Editing a nanobody against a stress-response A/B barrel protein

An arginine, positively charged and set in a loop just past a helix, marks this site on a stress-response A/B barrel domain-containing protein from the Terrabacteria group. Structures and binding outcomes here are all predictions, with no laboratory measurement behind them.

Target sequence: MIRHIVMWRFADKAFGKTKEENMAHVREALLALRGVVPGMTRMEIGCDISHTDMSYDMVLITEFEDAAALEGYRVFPAHKEVQAYVKQVRTARVTVDCEI

Starting nanobody: QVQLQESGGGLVQAGGSLRLSCAASGNTDNIISMGWYRQAPGKERELVASIFSIGLTIYADSVKGRFTISRDNAKNTVYLQMNSLKPEDTAVYYCAAEKLRRDPSTGWYTASYDYWGQGTQVTVSS

Co-folded model of the target and the binder:
């Protein structure tokens, strides 16, 4: 199984919306993928509680049956729409993929 | 506390149409999605369609192209337009609302279908 972890920082304002509004949009768009992406076995979303200089704003934890399922997620049409939105409202993105 | 009131079920011939409505009342804060599940006799309850507060829609493969979910934001009401109905669409249709909650101590989000309507029967005769 593959664990795919993504963290973002978000702009204070983008698309005429606040950081909180854009984070809510991204969160809901990601949650809509639960149960529709083949081979996705986990999706959890968290927000930062520490608010330090090193902190990011949001974390996504996903798990996939194998690397083919992860690749399927990367090219899944609804997910690509979410990525296009996130690209407009994020200021940073980091990711880790590991086998579990 | 959210109350869900369904309407629009009934008996219809194959190929016909029905429109289901579900009005939400009470404390509707943090509802992130509303939708329809159905349960045929001897089957497990399954998702039919849902609509998120941001406008995204999800459909079961078996209803794509035939059913359309929509929402009236001002009324907290969702609609399911069911066209080209088939006998296999016969089931009790339940409205459901999903609330998103954040644990302030951990920062994690959880979503659960805490609220269900009483169900409305849809019967499609051949």
């Amino acid at each position: 199984m593959i664990r795919h972890i993504v963290m973002w920082r978000f702009a204070d304002k983008a698309f005429g919306k606040t950081k909180e509004e854009n984070m809510a949009h991204v969160r809901e768009a990601l949650l809509a993928l639960r149960g529709v992406v083949p081979g996705m076995t986990r999706m959890e979303i968290g927000c930062d509680i520490s608010h330090t200089d090193m902190s990011y704003d949001m974390v996504l934890i996903t798990e996939f049956e194998d690397a083919a399922a992860l690749e399927g997620y990367r090219v899944f049409p609804a997910h690509k729409e979410v990525q296009a939105y996130v690209k407009q409202v994020r200021t940073a993105r980091v990711t880790v993929d590991c086998e579990i | 506390q959210v109350q869900l009131q369904e309407s629009g079920g009934g008996l219809v011939q194959a190929g016909g149409s029905l429109r289901l409505s579900c009005a939400a009342s009470g404390n509707t804060d943090n509802i992130i999605s509303m939708g329809w599940y159905r349960q045929a006799p001897g089957k497990e309850r399954e998702l039919v369609a849902s609509i998120f507060s941001i406008g995204l829609t999800i459909y079961a493969d078996s209803v794509k192209g035939r059913f359309t979910i929509s929402r009236d934001n001002a009324k907290n009401t969702v609609y399911l337009q069911m066209n080209s109905l088939k006998p296999e669409d016969t089931a009790v249709y339940y409205c459901a609302a999903e609330k998103l909650r954040r644990d302030p101590s951990t920062g994690w989000y959880t979503a659960s279908y805490d609220y269900w309507g009483q169900g409305t029967q849809v019967t499609v005769s051949s």

Residues are numbered sequentially, without an antibody numbering scheme. At the start, the nanobody's CDR1 and CDR2 loops rest on the target helix around Glu28 and Ala32. CDR3 runs along the target's Glu44 to Cys47 strand and forms a salt bridge with that arginine, Arg34. Each candidate is made from the best design so far and compared with it.

1. Following Ile58Glu in CDR2, predicted binding is greatly reduced. The isoleucine packs against target Ala32 and Val36, whereas the glutamate variant has no reliable pose. A charge is probably a poor partner for these nonpolar side chains, so Ile58 stays.

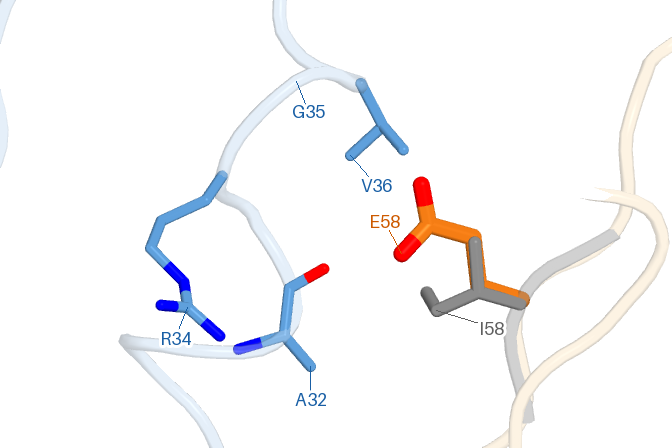
Ile58Glu is overlaid on the earlier pose near target Ala32 and Val36, with the old side chain gray, the new one orange and target residues blue. The close-ups each come from a single predicted structure, whose polar contacts are dashed; the text counts only contacts that most of the models share.

2. Thr106Ala with Trp108Phe, both in CDR3, may render the binder far less potent. Thr106 only grazes target Cys47 and Ile49, but Trp108 covers target Glu44, Ile45, Gly46, Val59 and Ile61. The variant cannot be placed with confidence. A smaller ring may cover the strands less well, though either edit could be responsible, and both are dropped.

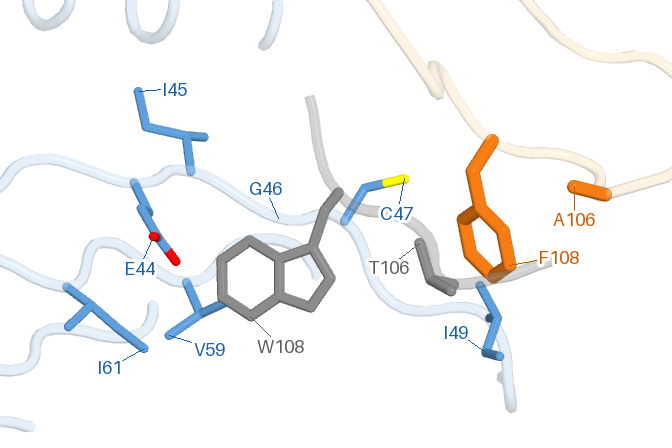
Thr106Ala and Trp108Phe are overlaid on the earlier pose beside target Glu44 to Cys47, Val59 and Ile61.

3. As far as predicted binding goes, Thr106Val with Tyr109Gln in CDR3 is highly detrimental. Tyr109 hydrogen-bonds to target Arg27, packs against it and Ile45 to Cys47, and pairs backbones with Ile45. No dependable pose remains. Losing the ring is a plausible cause, but the valine cannot be cleared, and neither is kept.

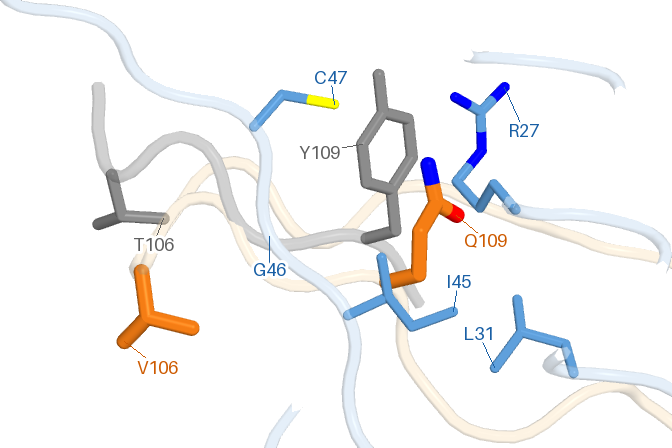
Tyr109Gln and Thr106Val are shown with target Arg27, Ile45 and Cys47.

4. After Tyr109Lys and Ala111Leu in CDR3, modelled binding falls sharply. Again the pose is uncertain, and the pair is discarded. Lysine would put a positive charge where the ring meets target Arg27, while leucine adds bulk where alanine just brushes target Arg34.

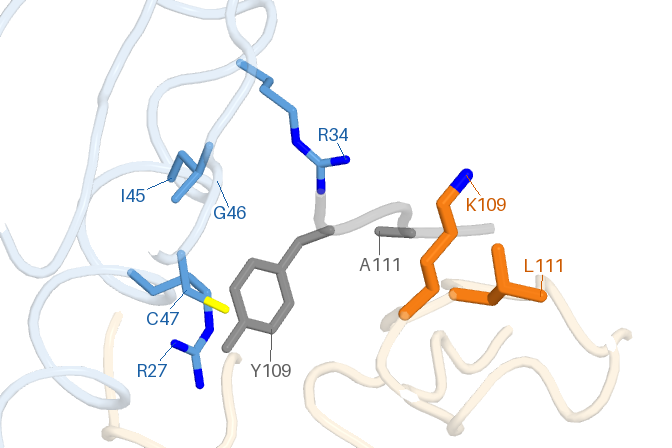
Tyr109Lys and Ala111Leu are overlaid on the earlier pose near target Arg27, Arg34 and Ile45.

5. Ala111Leu alone is predicted to make the binder less potent. Leucine packs against target Arg34 more fully than alanine, so the contacts do not explain the loss. This milder setback suggests that Tyr109Lys adds to the damage in candidate 4. The starting design remains the best so far.

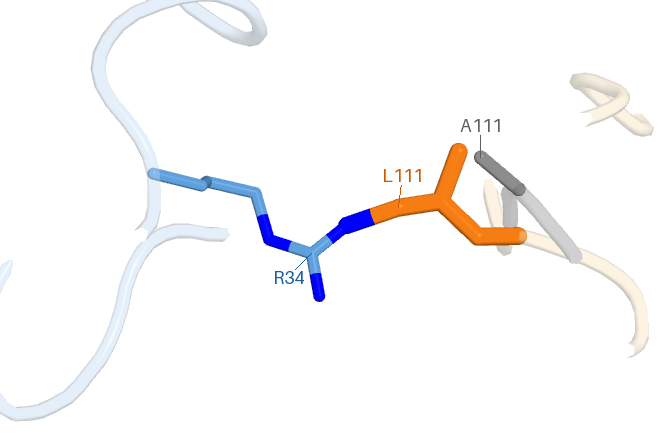
Ala111Leu is shown beside target Arg34.

6. For predicted binding, Ser53Gly in CDR2 with Glu98Lys in CDR3 is beneficial. Ser53's hydrogen bond to target Glu28 and Glu98's salt bridge to target Arg34 both disappear. Lys98 instead packs on target Ala32 and hydrogen-bonds to the Arg34 backbone, a natural use of its long chain and amino tip. The pose shifts: binder Ile32 gains target Leu31 and Ala32, binder Phe52 trades Leu31 for Leu33, and binder Ile54 and Arg102 leave Glu28 and Cys47, respectively. The new seating may outweigh the lost polar bonds, though neither edit can be credited alone. Both are carried forward.

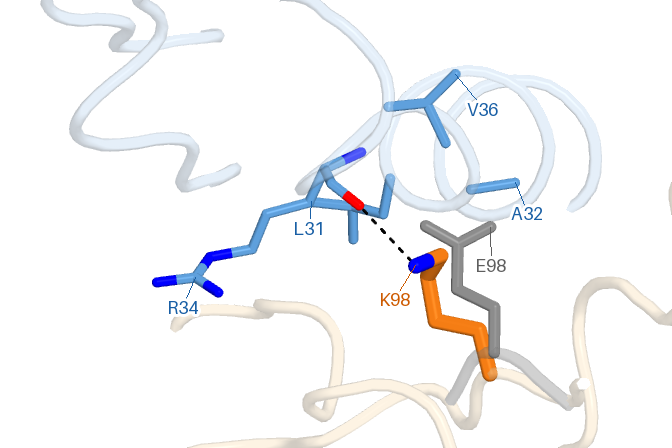
Glu98Lys is shown near target Ala32 and Arg34, with the old binder laid onto the new pose.

7. Following Thr110Ile and Ala111Val in CDR3, expected binding is reduced. Thr110 lightly touches target Leu31 and Met43, while isoleucine packs on target Glu44. Valine keeps the contacts with target Leu31 and Arg34 that alanine makes in the new pose. Extra bulk or the lost hydroxyl may be unwelcome, and both edits are set aside.

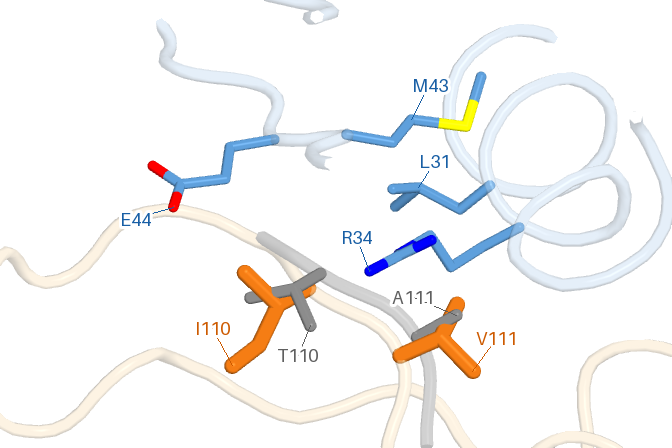
Thr110Ile and Ala111Val are shown with target Leu31, Arg34, Met43 and Glu44.

8. Ser112Asp with Tyr113Asp in CDR3 may render the binder more potent. Neither aspartate holds a steady target contact in this model. Tyr113's faint touch on target Arg34 goes, as does binder Ala111's packing on target Leu31, so direct contacts do not account for the gain. Negative charge near Arg34 may help. Both edits join the best design so far.

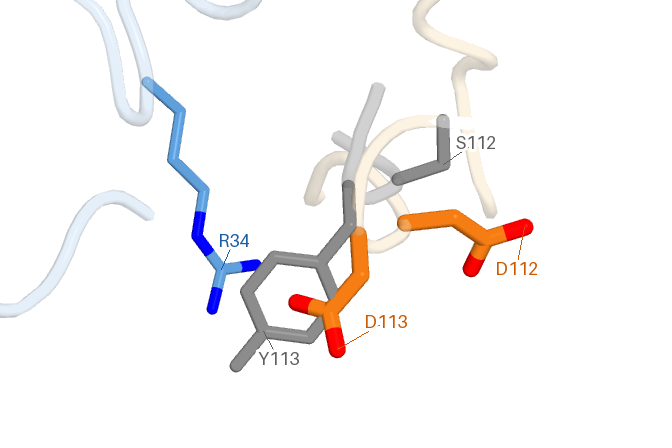
Ser112Asp and Tyr113Asp are shown with target Arg34.

9. In terms of computed binding, Lys98Met with Ala111Asp in CDR3 is very harmful. The variant has no trustworthy pose. Methionine lacks the amino group that can bond to the target's Arg34 backbone. Aspartate puts a larger, charged group where Ala111 packs on Arg34 and hydrogen-bonds to it through its own backbone. Either could be at fault, and neither is retained.

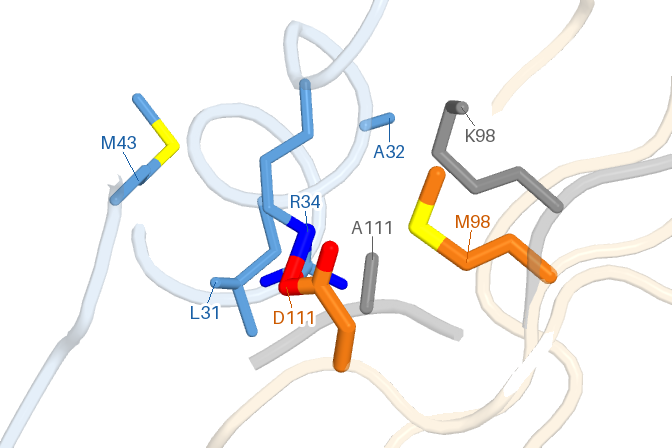
Lys98Met and Ala111Asp are shown near target Leu31, Ala32 and Arg34.

10. Following Leu56Met in CDR2, predicted binding is enhanced. In the current pose, leucine packs on Glu81 and Val82 of a second target helix. Methionine keeps both and reaches Tyr85, while binder Ile58 gains target Phe76. A longer, flexible nonpolar chain seems to follow this helix better, and the edit is carried forward.

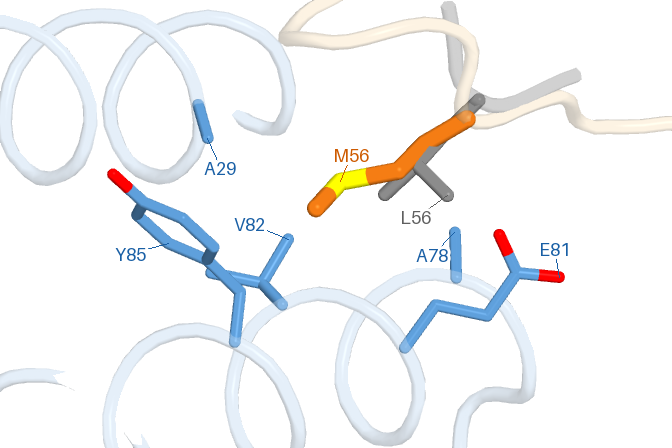
Leu56Met is shown against target Glu81, Val82 and Tyr85.

11. Phe52Asn in CDR2 with Trp108Phe in CDR3 is expected to make the binder less potent. Phe52 packs on target Ala29, Ala32, Leu33, Ala78 and Val82, bridging both helices, whereas asparagine only skims Ala29 and Ala32. Phe108 touches the same residues as tryptophan, but binder Thr110 loses a hydrogen bond to the target's Met43 backbone. Lost nonpolar packing at 52 is the likelier cause, although it is not isolated. Both edits are dropped.

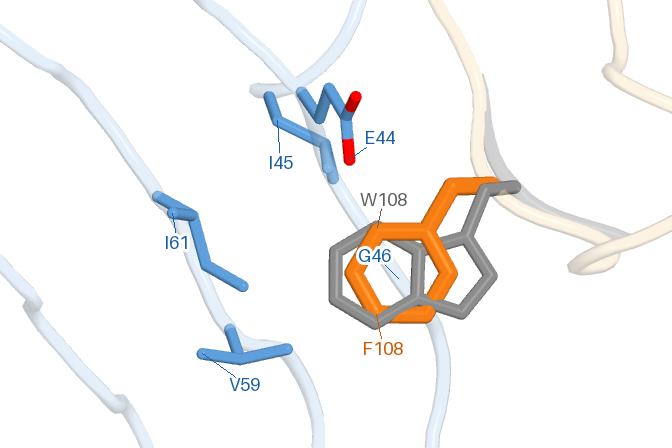
Trp108Phe is shown over target Glu44, Ile45, Gly46, Val59 and Ile61.

12. As far as modelled binding goes, Ala111Gly in CDR3 is severely detrimental. Alanine packs on and hydrogen-bonds to target Arg34, while the glycine variant finds no convincing pose. Removing the methyl group may cost packing and loosen the loop. Since larger residues also fare worse, alanine appears to be the size that fits, and it stays.

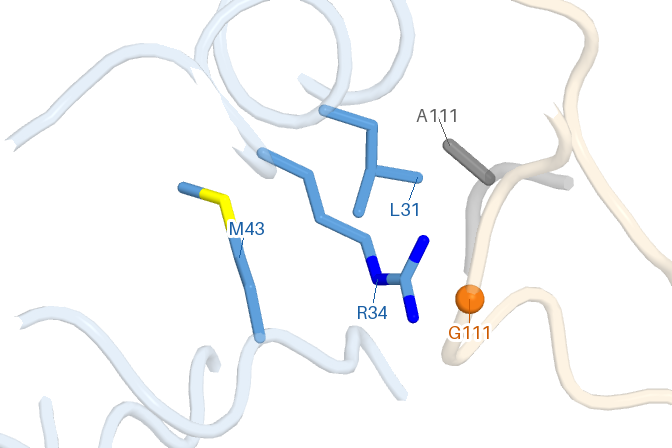
Ala111Gly is overlaid on the earlier pose near target Leu31, Arg34 and Met43.

13. After Ser33Ile in CDR1 and Trp108Tyr in CDR3, predicted binding drops steeply. Isoleucine turns a light touch on target Ala32 into packing, but tyrosine loses target Val59, and binder Phe52 parts from target Leu33, Ala78 and Val82. Either edit might be unseating Phe52, and neither is kept.

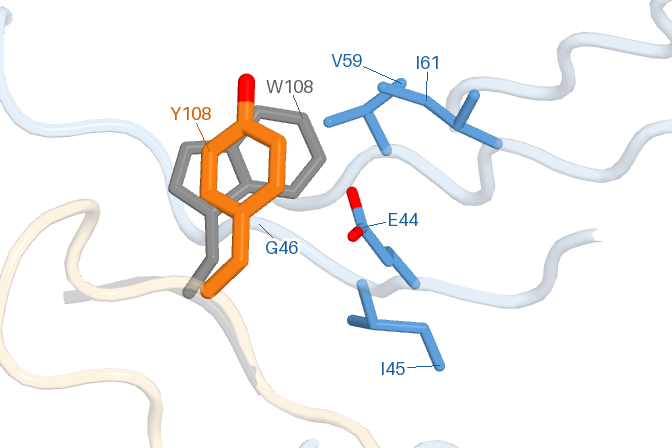
Trp108Tyr is shown with target Glu44, Ile45, Gly46, Val59 and Ile61.

14. Tyr109Leu in CDR3 may leave the binder less potent. Leucine preserves both the packing on target Arg27 and the backbone pairing with target Ile45, though binder Ile58 loses target Phe76. The local contacts offer no clear explanation. A flat ring may simply lie better against arginine, which would also fit the glutamine and lysine results. Tyr109 stays.

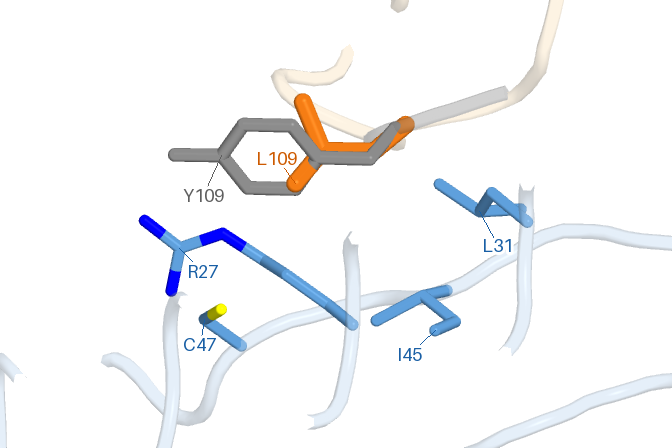
Tyr109Leu is shown beside target Arg27 and Ile45.

15. For computed binding, Ile54Trp in CDR2 is detrimental. Tryptophan keeps isoleucine's contact with target Tyr85, adds target His25 and hydrogen-bonds to target Glu28. Binder Lys64 also gains a salt bridge to target Glu81. However, binder Phe52 loses target Leu33 and Ala78, and binder Ile32 loses target Ala32. The large ring seems to win peripheral contacts at the expense of central packing, so Ile54 stays.

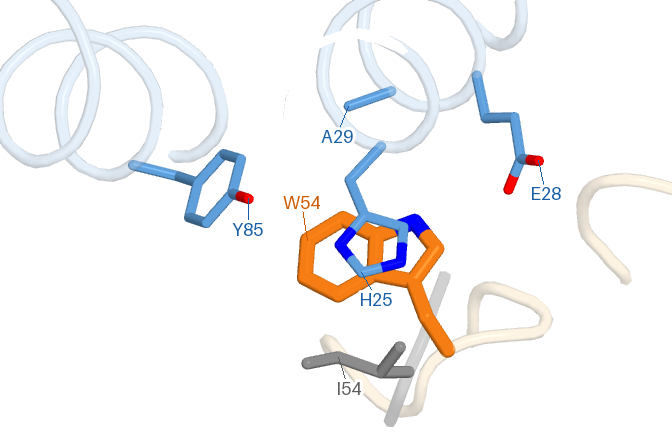
Ile54Trp is shown near target His25, Glu28 and Tyr85, with the old binder laid onto the new pose.

16. Following Ile58Thr in CDR2 and Lys98Arg in CDR3, predicted binding is reduced. Threonine keeps target Ala78 but loses Phe76. Arginine retains lysine's contacts, adding a hydrogen bond to the target's Ala32 backbone and packing on Arg34, while binder Ile32 loses target Ala32. The extra bond may not repay the lost nonpolar packing, but the edits cannot be separated. Both are discarded.

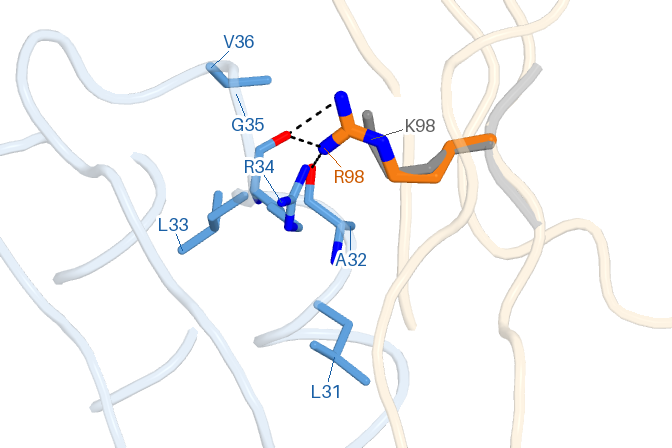
Lys98Arg is shown with target Ala32, Leu33 and Arg34.

The overall best is candidate 10, which carries Ser53Gly, Leu56Met, Glu98Lys, Ser112Asp and Tyr113Asp and is predicted to bind far better than the start. Its modelled interface is confident and includes a salt bridge from binder Asp113 to target Arg34, which is not steady in the model of candidate 8.

Final nanobody: QVQLQESGGGLVQAGGSLRLSCAASGNTDNIISMGWYRQAPGKERELVASIFGIGMTIYADSVKGRFTISRDNAKNTVYLQMNSLKPEDTAVYYCAAKKLRRDPSTGWYTADDDYWGQGTQVTVSS

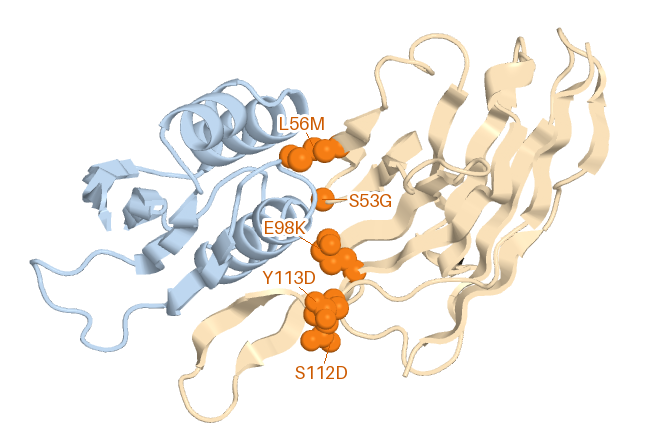
The final complex is shown with the target pale blue, the binder pale orange and side chains that differ from the start as orange spheres.

The predictions favor a binder that covers the target's two helices with nonpolar side chains: Phe52 bridging them, Ile32 and Leu100 on target Leu31, Ile54 and Met56 on target Tyr85, and Ile58 on target Phe76 and Ala78. Along the strands, they favor Trp108's broad ring, although it is never edited alone, and an aromatic Tyr109 against target Arg27, with backbone bonds from binder positions 109 and 110 to target Ile45 and Met43. Around target Arg34, they favor Lys98 reaching the backbone, a small Ala111 and nearby negative charge such as Asp113. They disfavor polar replacements at binder positions 52 and 58, loss of the ring at 109, either growing or shrinking 111, and added bulk that gains outlying contacts while pulling Phe52 off the helices.